Tuning a minibinder against a DUF1801 protein

The target is a DUF1801 domain-containing protein from Flavobacteriales; the sequence shown may be one domain of it.

Target sequence: MNQEVTEFLDGLNHPLRTEIEHLRTLILNAEDRLTENVKWNGPNYSIDDADRITMKIHPPKQIQLIFHRGAKKLEQPKAPMISSRSKLLVWKGNDRAIASFKNLDDIGKGKTELMEIVKSWIQATS

Starting binder, 69 residues: QLLEDFDPNDPEDRRRYRELKRELFEEFVRRGGDPSQVDFIILILGDPDEADDPAAYKRAYDEFVRDYQ

Co-folded model of the target and the binder:
Amino acid sequence: MNQEVTEFLDGLNHPLRTEIEHLRTLILNAEDRLTENVKWNGPNYSIDDADRITMKIHPPKQIQLIFHRGAKKLEQPKAPMISSRSKLLVWKGNDRAIASFKNLDDIGKGKTELMEIVKSWIQATS
Amino acid sequence: QLLEDFDPNDPEDRRRYRELKRELFEEFVRRGGDPSQVDFIILILGDPDEADDPAAYKRAYDEFVRDYQ
Repeated sequence: MNQEVTEFLDGLNHPLRTEIEHLRTLILNAEDRLTENVKWNGPNYSIDDADRITMKIHPPKQIQLIFHRGAKKLEQPKAPMISSRSKLLVWKGNDRAIASFKNLDDIGKGKTELMEIVKSWIQATS
Repeated sequence: QLLEDFDPNDPEDRRRYRELKRELFEEFVRRGGDPSQVDFIILILGDPDEADDPAAYKRAYDEFVRDYQ
């Protein structure tokens, strides 16, 4: 758990703080090469300084995990970056996808599948 | 600077903020940003019209544009 991210979240009084903490743990446990920082106004996850997963926490109605390949525009792949057929993911092109969680129940139901998605995403983009 | 006096409960400040945020996206494209990346900015940072903290949004936007280049 990165202390800078914890301090950032402590300053927000976010109504979904419990959900955020669960997702932070799941992401970091899914792939131990990930590092966590504050970026783009939220928790951010990178490998070797390449940004790959961003937690969108504003507005505070839900938490979204955005799977991507960083801010710089890259050549679009011909097919989705991972072959997951999970309904957790809403695809926004072939190299961007969103998983959304409104409460702890959503996280619990999607936990195993989310961890598999995180591993697959990092393997496909590293 | 215009974002320093923002009162989120004042409808006129909300309107001026939405106009300023629209200008940010027009500037992004004018500086050579790919228009399709505007959708990605909204995906990562949120809809400008829903931002609760315009100074924080502006800092995140500037951070994104720096990383984009």

The target's site combines nonpolar side chains (Trp40, Ile66, Ile98) with polar and charged ones (Lys39, Thr54, Lys56, His68, Arg96) and a loop that includes Gly70 to Lys73. All structures and outcomes here are computed rather than measured, so every verdict on binding is a prediction from a modeled interface. Each variant mutates the parent, the best binder so far.

1. Q: Binder Ile42, in helix 2, only grazes target Lys56. What does I42Y do? A: Computed binding is about the same, and the parent stays. Tyrosine also just grazes Lys56, so the larger ring seems to find nothing new to touch.

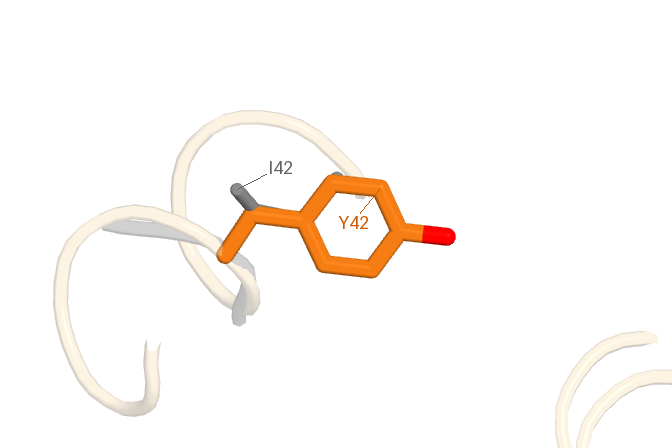
I42Y, with the old side chain gray and the new one orange; target residues, blue in close-ups, are too distant to appear. Throughout, dashed lines are the polar contacts of just the one model drawn; a bond that most other predictions lack is treated as absent in the text.

2. Q: Binder Leu45 (helix 2) rests against target Trp40, while binder Glu63 (helix 3) touches target Lys39 and Trp40 and hydrogen-bonds to the tryptophan's backbone. How does L45Q/E63N fare? A: It is predicted to bind far worse, and no reliable pose emerges. A polar replacement for leucine and a shorter one for glutamate may both loosen the hold on Trp40, but their effects cannot be separated here.

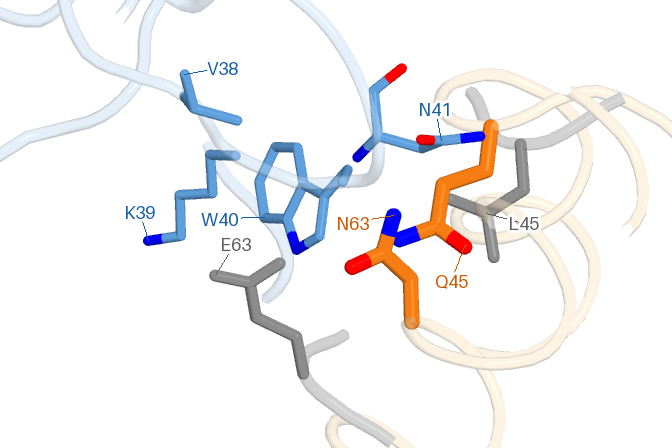
L45Q/E63N laid onto the parent's pose, beside target Val38, Lys39, Trp40 and Asn41.

3. Q: Binder Ile44, in helix 2, sits against target Trp40, Thr54 and Ile66. What follows from I44E/E63Y, which also replaces the glutamate bonded to the Trp40 backbone? A: Computed binding goes down sharply, and the binder cannot be placed with confidence. Burying a charge in a largely nonpolar patch is probably costly, though the tyrosine may also be responsible.

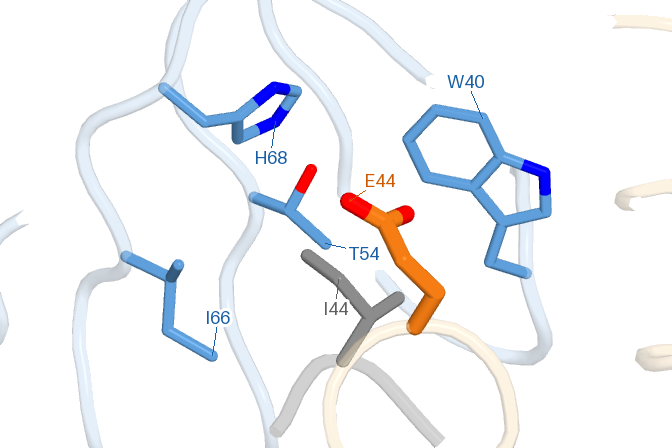
I44E laid onto the parent's pose, with target Trp40, Thr54, Ile66 and His68.

4. Q: What if I44Y alone replaces that isoleucine against target Trp40, Thr54 and Ile66? A: The variant scores below the parent. Tyrosine keeps Trp40 but trades the other two for target His68 and Arg96, hydrogen-bonding to both. Binder Gln37 loses its bond to Arg96, and binder Phe40 its contact with His68, so the ring appears to take over its neighbors' partners.

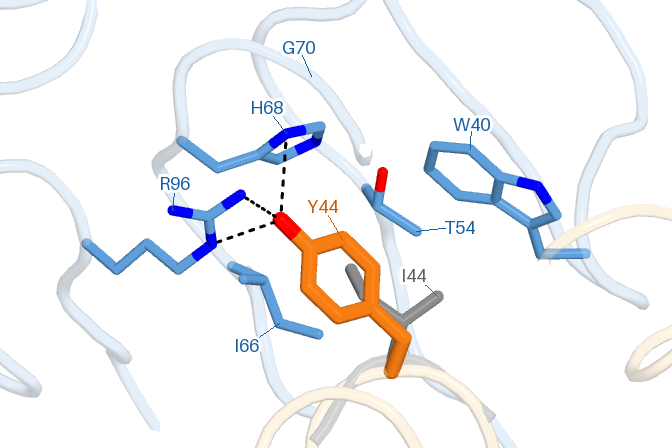
I44Y among target Trp40, Thr54, Ile66, His68, Gly70 and Arg96.

5. Q: I44L/Y68H changes the same isoleucine along with binder Tyr68, which brushes target Ala71, Lys72 and Lys73 from helix 3. What is the result? A: The pair is predicted to bind better and becomes the parent. Leu44 touches target Trp40 and Thr54, the new histidine hydrogen-bonds to the backbone of target Ala71, and binder Leu43 gains target Lys92. Adding a bond while keeping position 44 nonpolar may explain the gain, but neither mutation is tested alone.

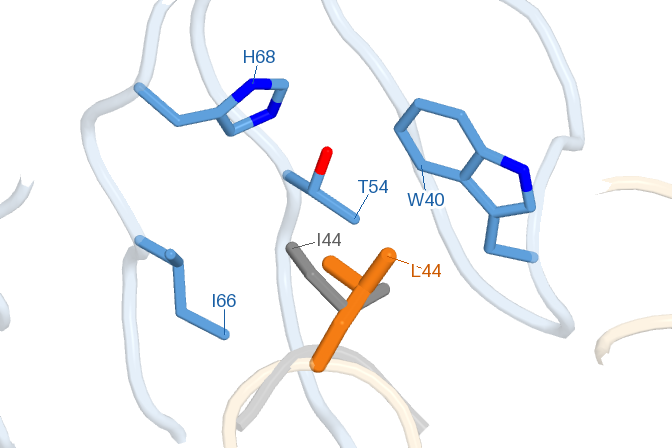
I44L with target Trp40, Thr54, Ile66 and His68.

6. Q: Binder Leu45 leans on target Trp40. What happens when L45A trims it to a methyl group? A: Computed binding goes far down. Alanine loses Trp40 and only skims target Lys56. The pose shifts, breaking the salt bridge from binder Asp34 to target Lys73 and the bond from binder Gln37 to target Ala71. Leucine's bulk probably helps position the whole binder.

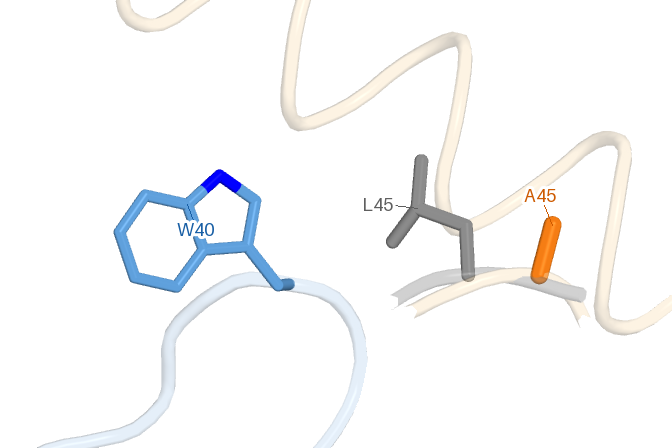
L45A beside target Trp40.

7. Q: Binder Asp67, in helix 3, forms a salt bridge with target Lys39 and touches and hydrogen-bonds to target Trp40, but lies near the like charge of target Asp51. How does D67F compare? A: It is predicted to bind worse. Phenylalanine merely rests on Lys39, and binder His68 loses its bond to target Ala71. The aspartate's polar contacts seem to outweigh any repulsion.

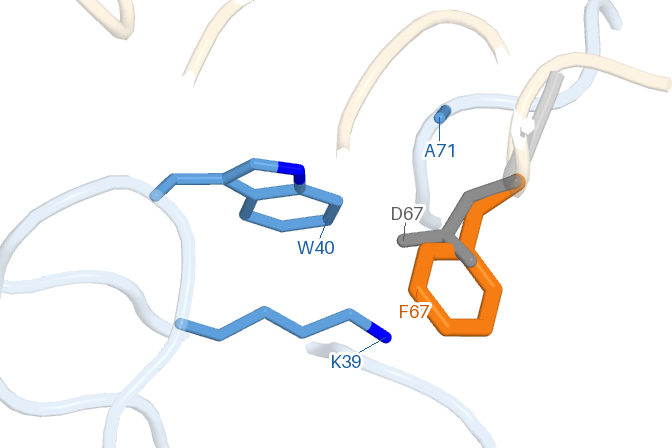
D67F with target Lys39, Trp40 and Ala71.

8. Q: Binder Phe40, in helix 2, lies against target His68 and Arg96. What does F40L bring? A: Computed binding goes up, and the mutation is carried forward. Leucine keeps only target His68, and binder Leu43 leaves target Ile66, but binder Gln37 gains a hydrogen bond to the backbone of target Gly70. A smaller side chain may let the helix settle better against that loop.

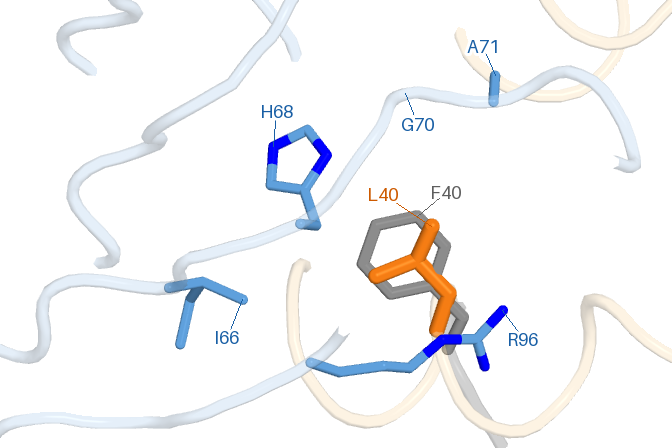
F40L among target Ile66, His68, Gly70, Ala71 and Arg96.

9. Q: In the binder's loops, Asp5 has no lasting target contact and Asp52 skims target His58, Pro59 and Pro60. What about D5N/D52I? A: This variant scores below the parent. Neither new residue holds a contact with the target, so the interface offers no clear explanation.

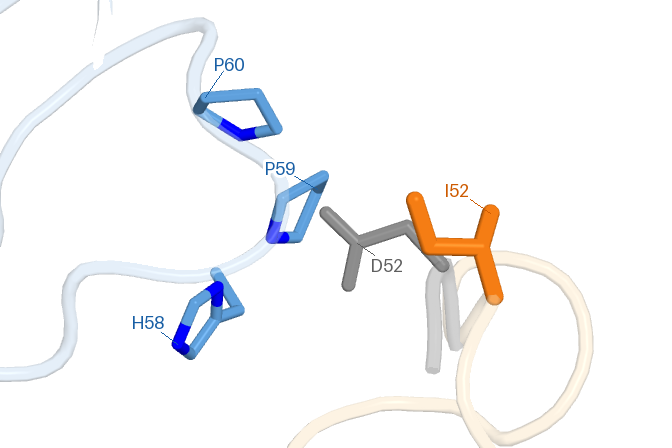
D52I near target His58, Pro59 and Pro60.

10. Q: Binder Phe6 sits in a loop with no stable target contact. Does F6Y matter? A: Predicted binding is essentially unchanged, and the parent is kept. The added hydroxyl finds no lasting partner on the target.

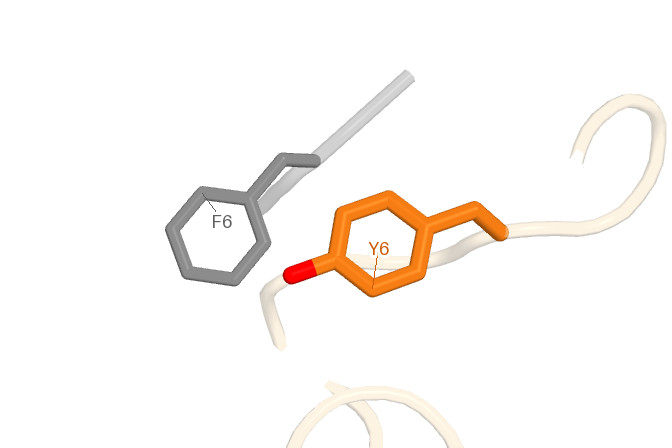
F6Y, with the parent laid onto the new pose and no target residue in range.

11. Q: Binder Lys21, in helix 1, also lacks a stable target contact. How does K21Q turn out? A: It is predicted to bind far worse. Glutamine does not engage the target either, so contacts do not explain the drop. The lysine might support the binder's own fold, but that is conjecture.

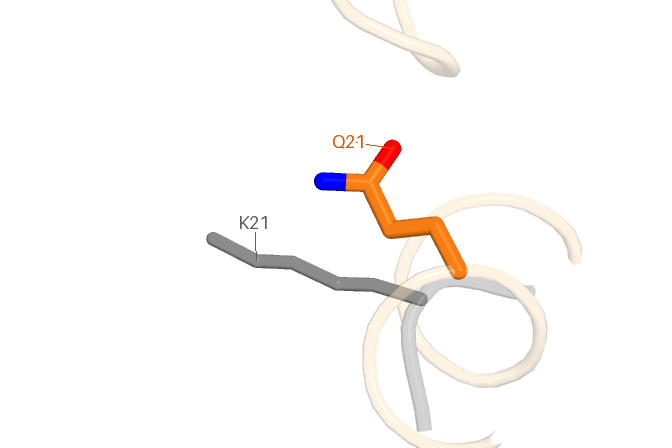
K21Q, with the parent laid onto the new pose and no target residue nearby.

12. Q: Binder Val29 is another helix 1 residue without a regular target partner. What does V29I change? A: The variant scores about level with the parent and is not kept. Isoleucine stays off the interface, and a new contact between binder Leu40 and target Arg96 brings no evident benefit.

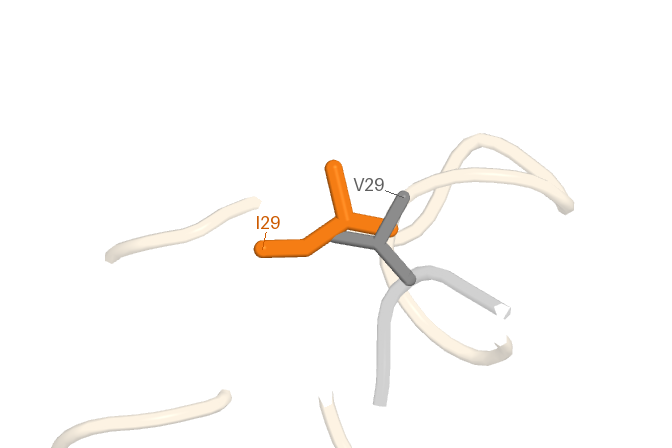
V29I, with no target residue close enough to draw.

13. Q: In the current parent, binder Asp67 pairs with target Lys39 and touches target Trp40. What comes of D67P? A: Computed binding goes down steeply. Proline keeps neither contact, and binder Gln37 loses its bonds to target Gly70 and Arg96. Like phenylalanine, proline removes the charge; it also lacks a backbone NH and may distort helix 3, which would fit the larger loss.

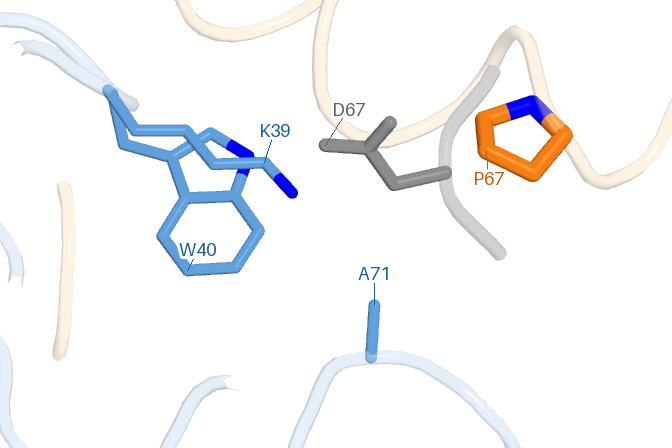
D67P with target Lys39, Trp40 and Ala71.

14. Q: Binder Leu44 now touches target Trp40, Thr54 and Ile66, and binder Phe64, in helix 3, spans target Trp40 and Ala71. Where does L44V/F64N land? A: It scores far below the parent. Valine keeps all three partners, whereas asparagine hardly reaches its two, and binder Gln37 again loses its bonds to target Gly70 and Arg96. The missing aromatic ring is the likelier cause, although the pair does not isolate it.

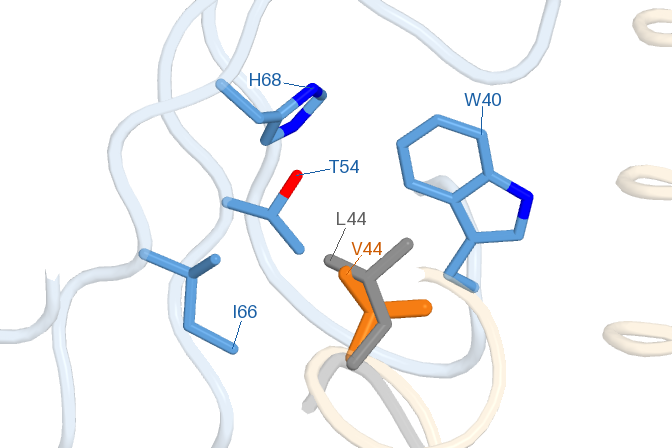
L44V with target Trp40, Thr54, Ile66 and His68.

15. Q: Binder Leu20, in helix 1, makes no sustained target contact. What is the effect of L20F? A: Computed binding holds about steady, so the parent remains. The ring likewise stays clear of the target and appears to be tolerated.

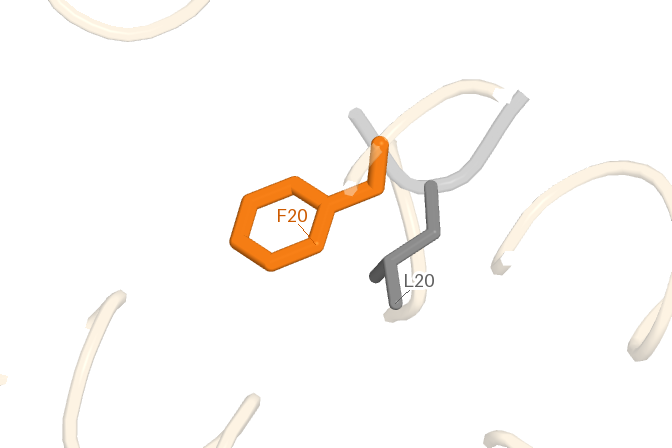
L20F, with the parent laid onto the new pose and no target residue in range.

16. Q: Binder Glu4, in a loop, lightly touches target Lys56, Pro59 and Gln62. What does reversing its charge with E4R do? A: The variant is predicted to bind about as well as the parent, which stays. Arginine settles against Gln62, a contact that seems too peripheral to count for much.

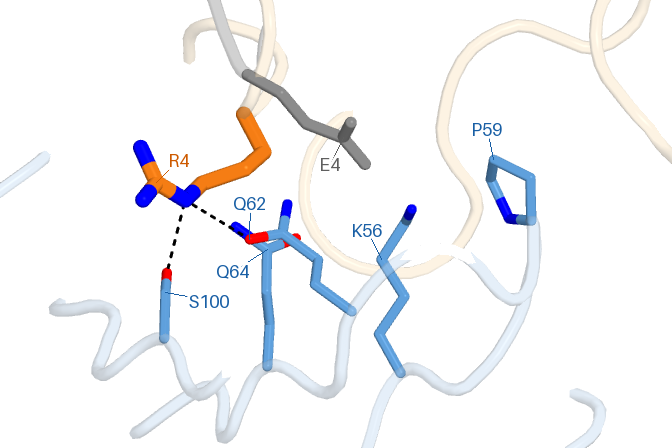
E4R near target Lys56, Pro59, Gln62, Gln64 and Ser100.

17. Q: Binder Glu63 lies against target Lys39 and Trp40 and hydrogen-bonds to the latter's backbone. How does E63R fare? A: It is predicted to bind far worse, with no dependable pose. Arginine cannot accept a hydrogen bond as glutamate does, and Lys39 may repel it. Loss of that backbone bond could also contribute to the earlier results with asparagine and tyrosine here.

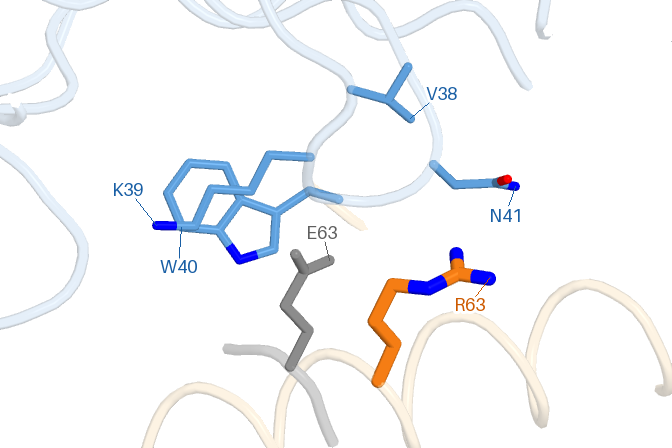
E63R beside target Val38, Lys39, Trp40 and Asn41.

18. Q: Binder Leu40 contacts target His68. What happens with L40Y? A: Computed binding goes down by a wide margin. The binder adopts a different pose, with the tyrosine on target Trp40. Since leucine also scores above phenylalanine, this spot probably has limited room for a ring, and less for one bearing a hydroxyl.

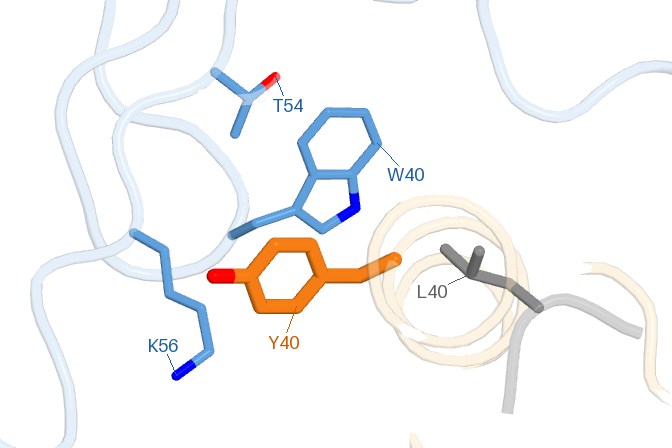
L40Y, with the parent laid onto the new pose, near target Trp40, Thr54 and Lys56.

19. Q: Binder Ala51 lies in a loop without a lasting target contact. What does A51G do? A: It scores above the parent and is kept. Glycine makes no stable contact itself, but neighboring binder Glu50 gains a salt bridge with target Lys56. Glycine's backbone freedom plausibly lets the loop bring the charges together.

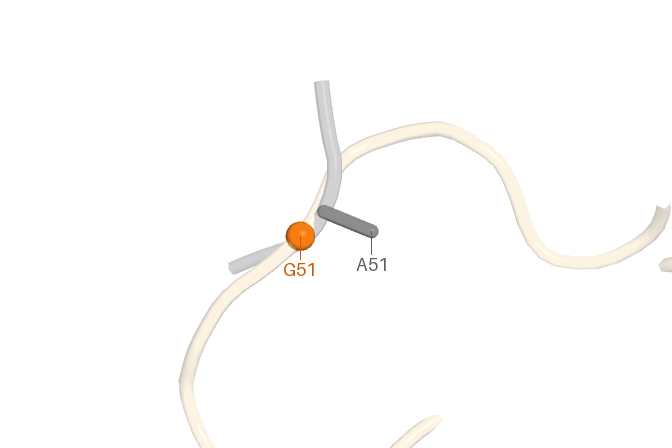
A51G, with no target residue close enough to draw.

The best design carries F40L/I44L/A51G/Y68H. It is predicted to bind far better than the start, with a confidently modeled interface.

Final sequence: QLLEDFDPNDPEDRRRYRELKRELFEEFVRRGGDPSQVDLIILLLGDPDEGDDPAAYKRAYDEFVRDHQ

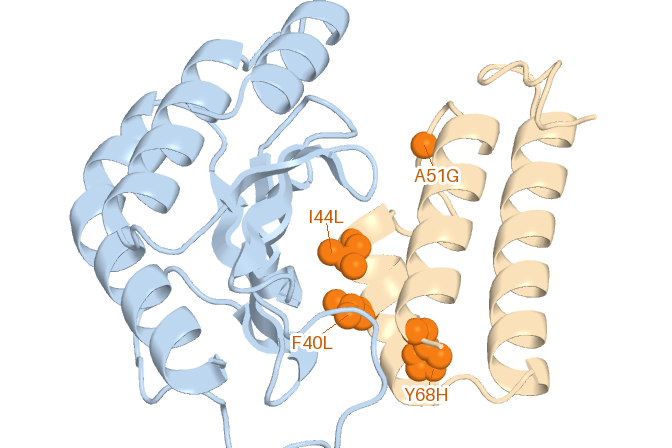
The final complex, with the target pale blue, the binder pale orange and side chains that differ from the start as orange spheres.

The predictions favor a binder that surrounds target Trp40 with nonpolar side chains, here Leu44, Leu45, Ala60 and Phe64. Along helix 2 they favor medium-sized aliphatic residues: binder Leu40 meets target His68, Leu43 covers target Ile98, and Leu44 reaches target Thr54 and Ile66. On helix 3 they favor acids, with binder Glu63 bonding to the backbone of target Trp40 and binder Asp67 pairing with target Lys39.

Around this core, the best model uses binder Gln37 and His68 to hydrogen-bond to the backbone of the target loop around Ala71, and has a flexible Gly51 beside binder Glu50, which pairs with target Lys56. The predictions argue against rings at binder position 40, tyrosine at 44, shrinking Leu45, and replacing Glu63, Asp67 or probably Phe64. They also favor keeping binder Lys21, a reminder that a residue without a target partner is not always free to change.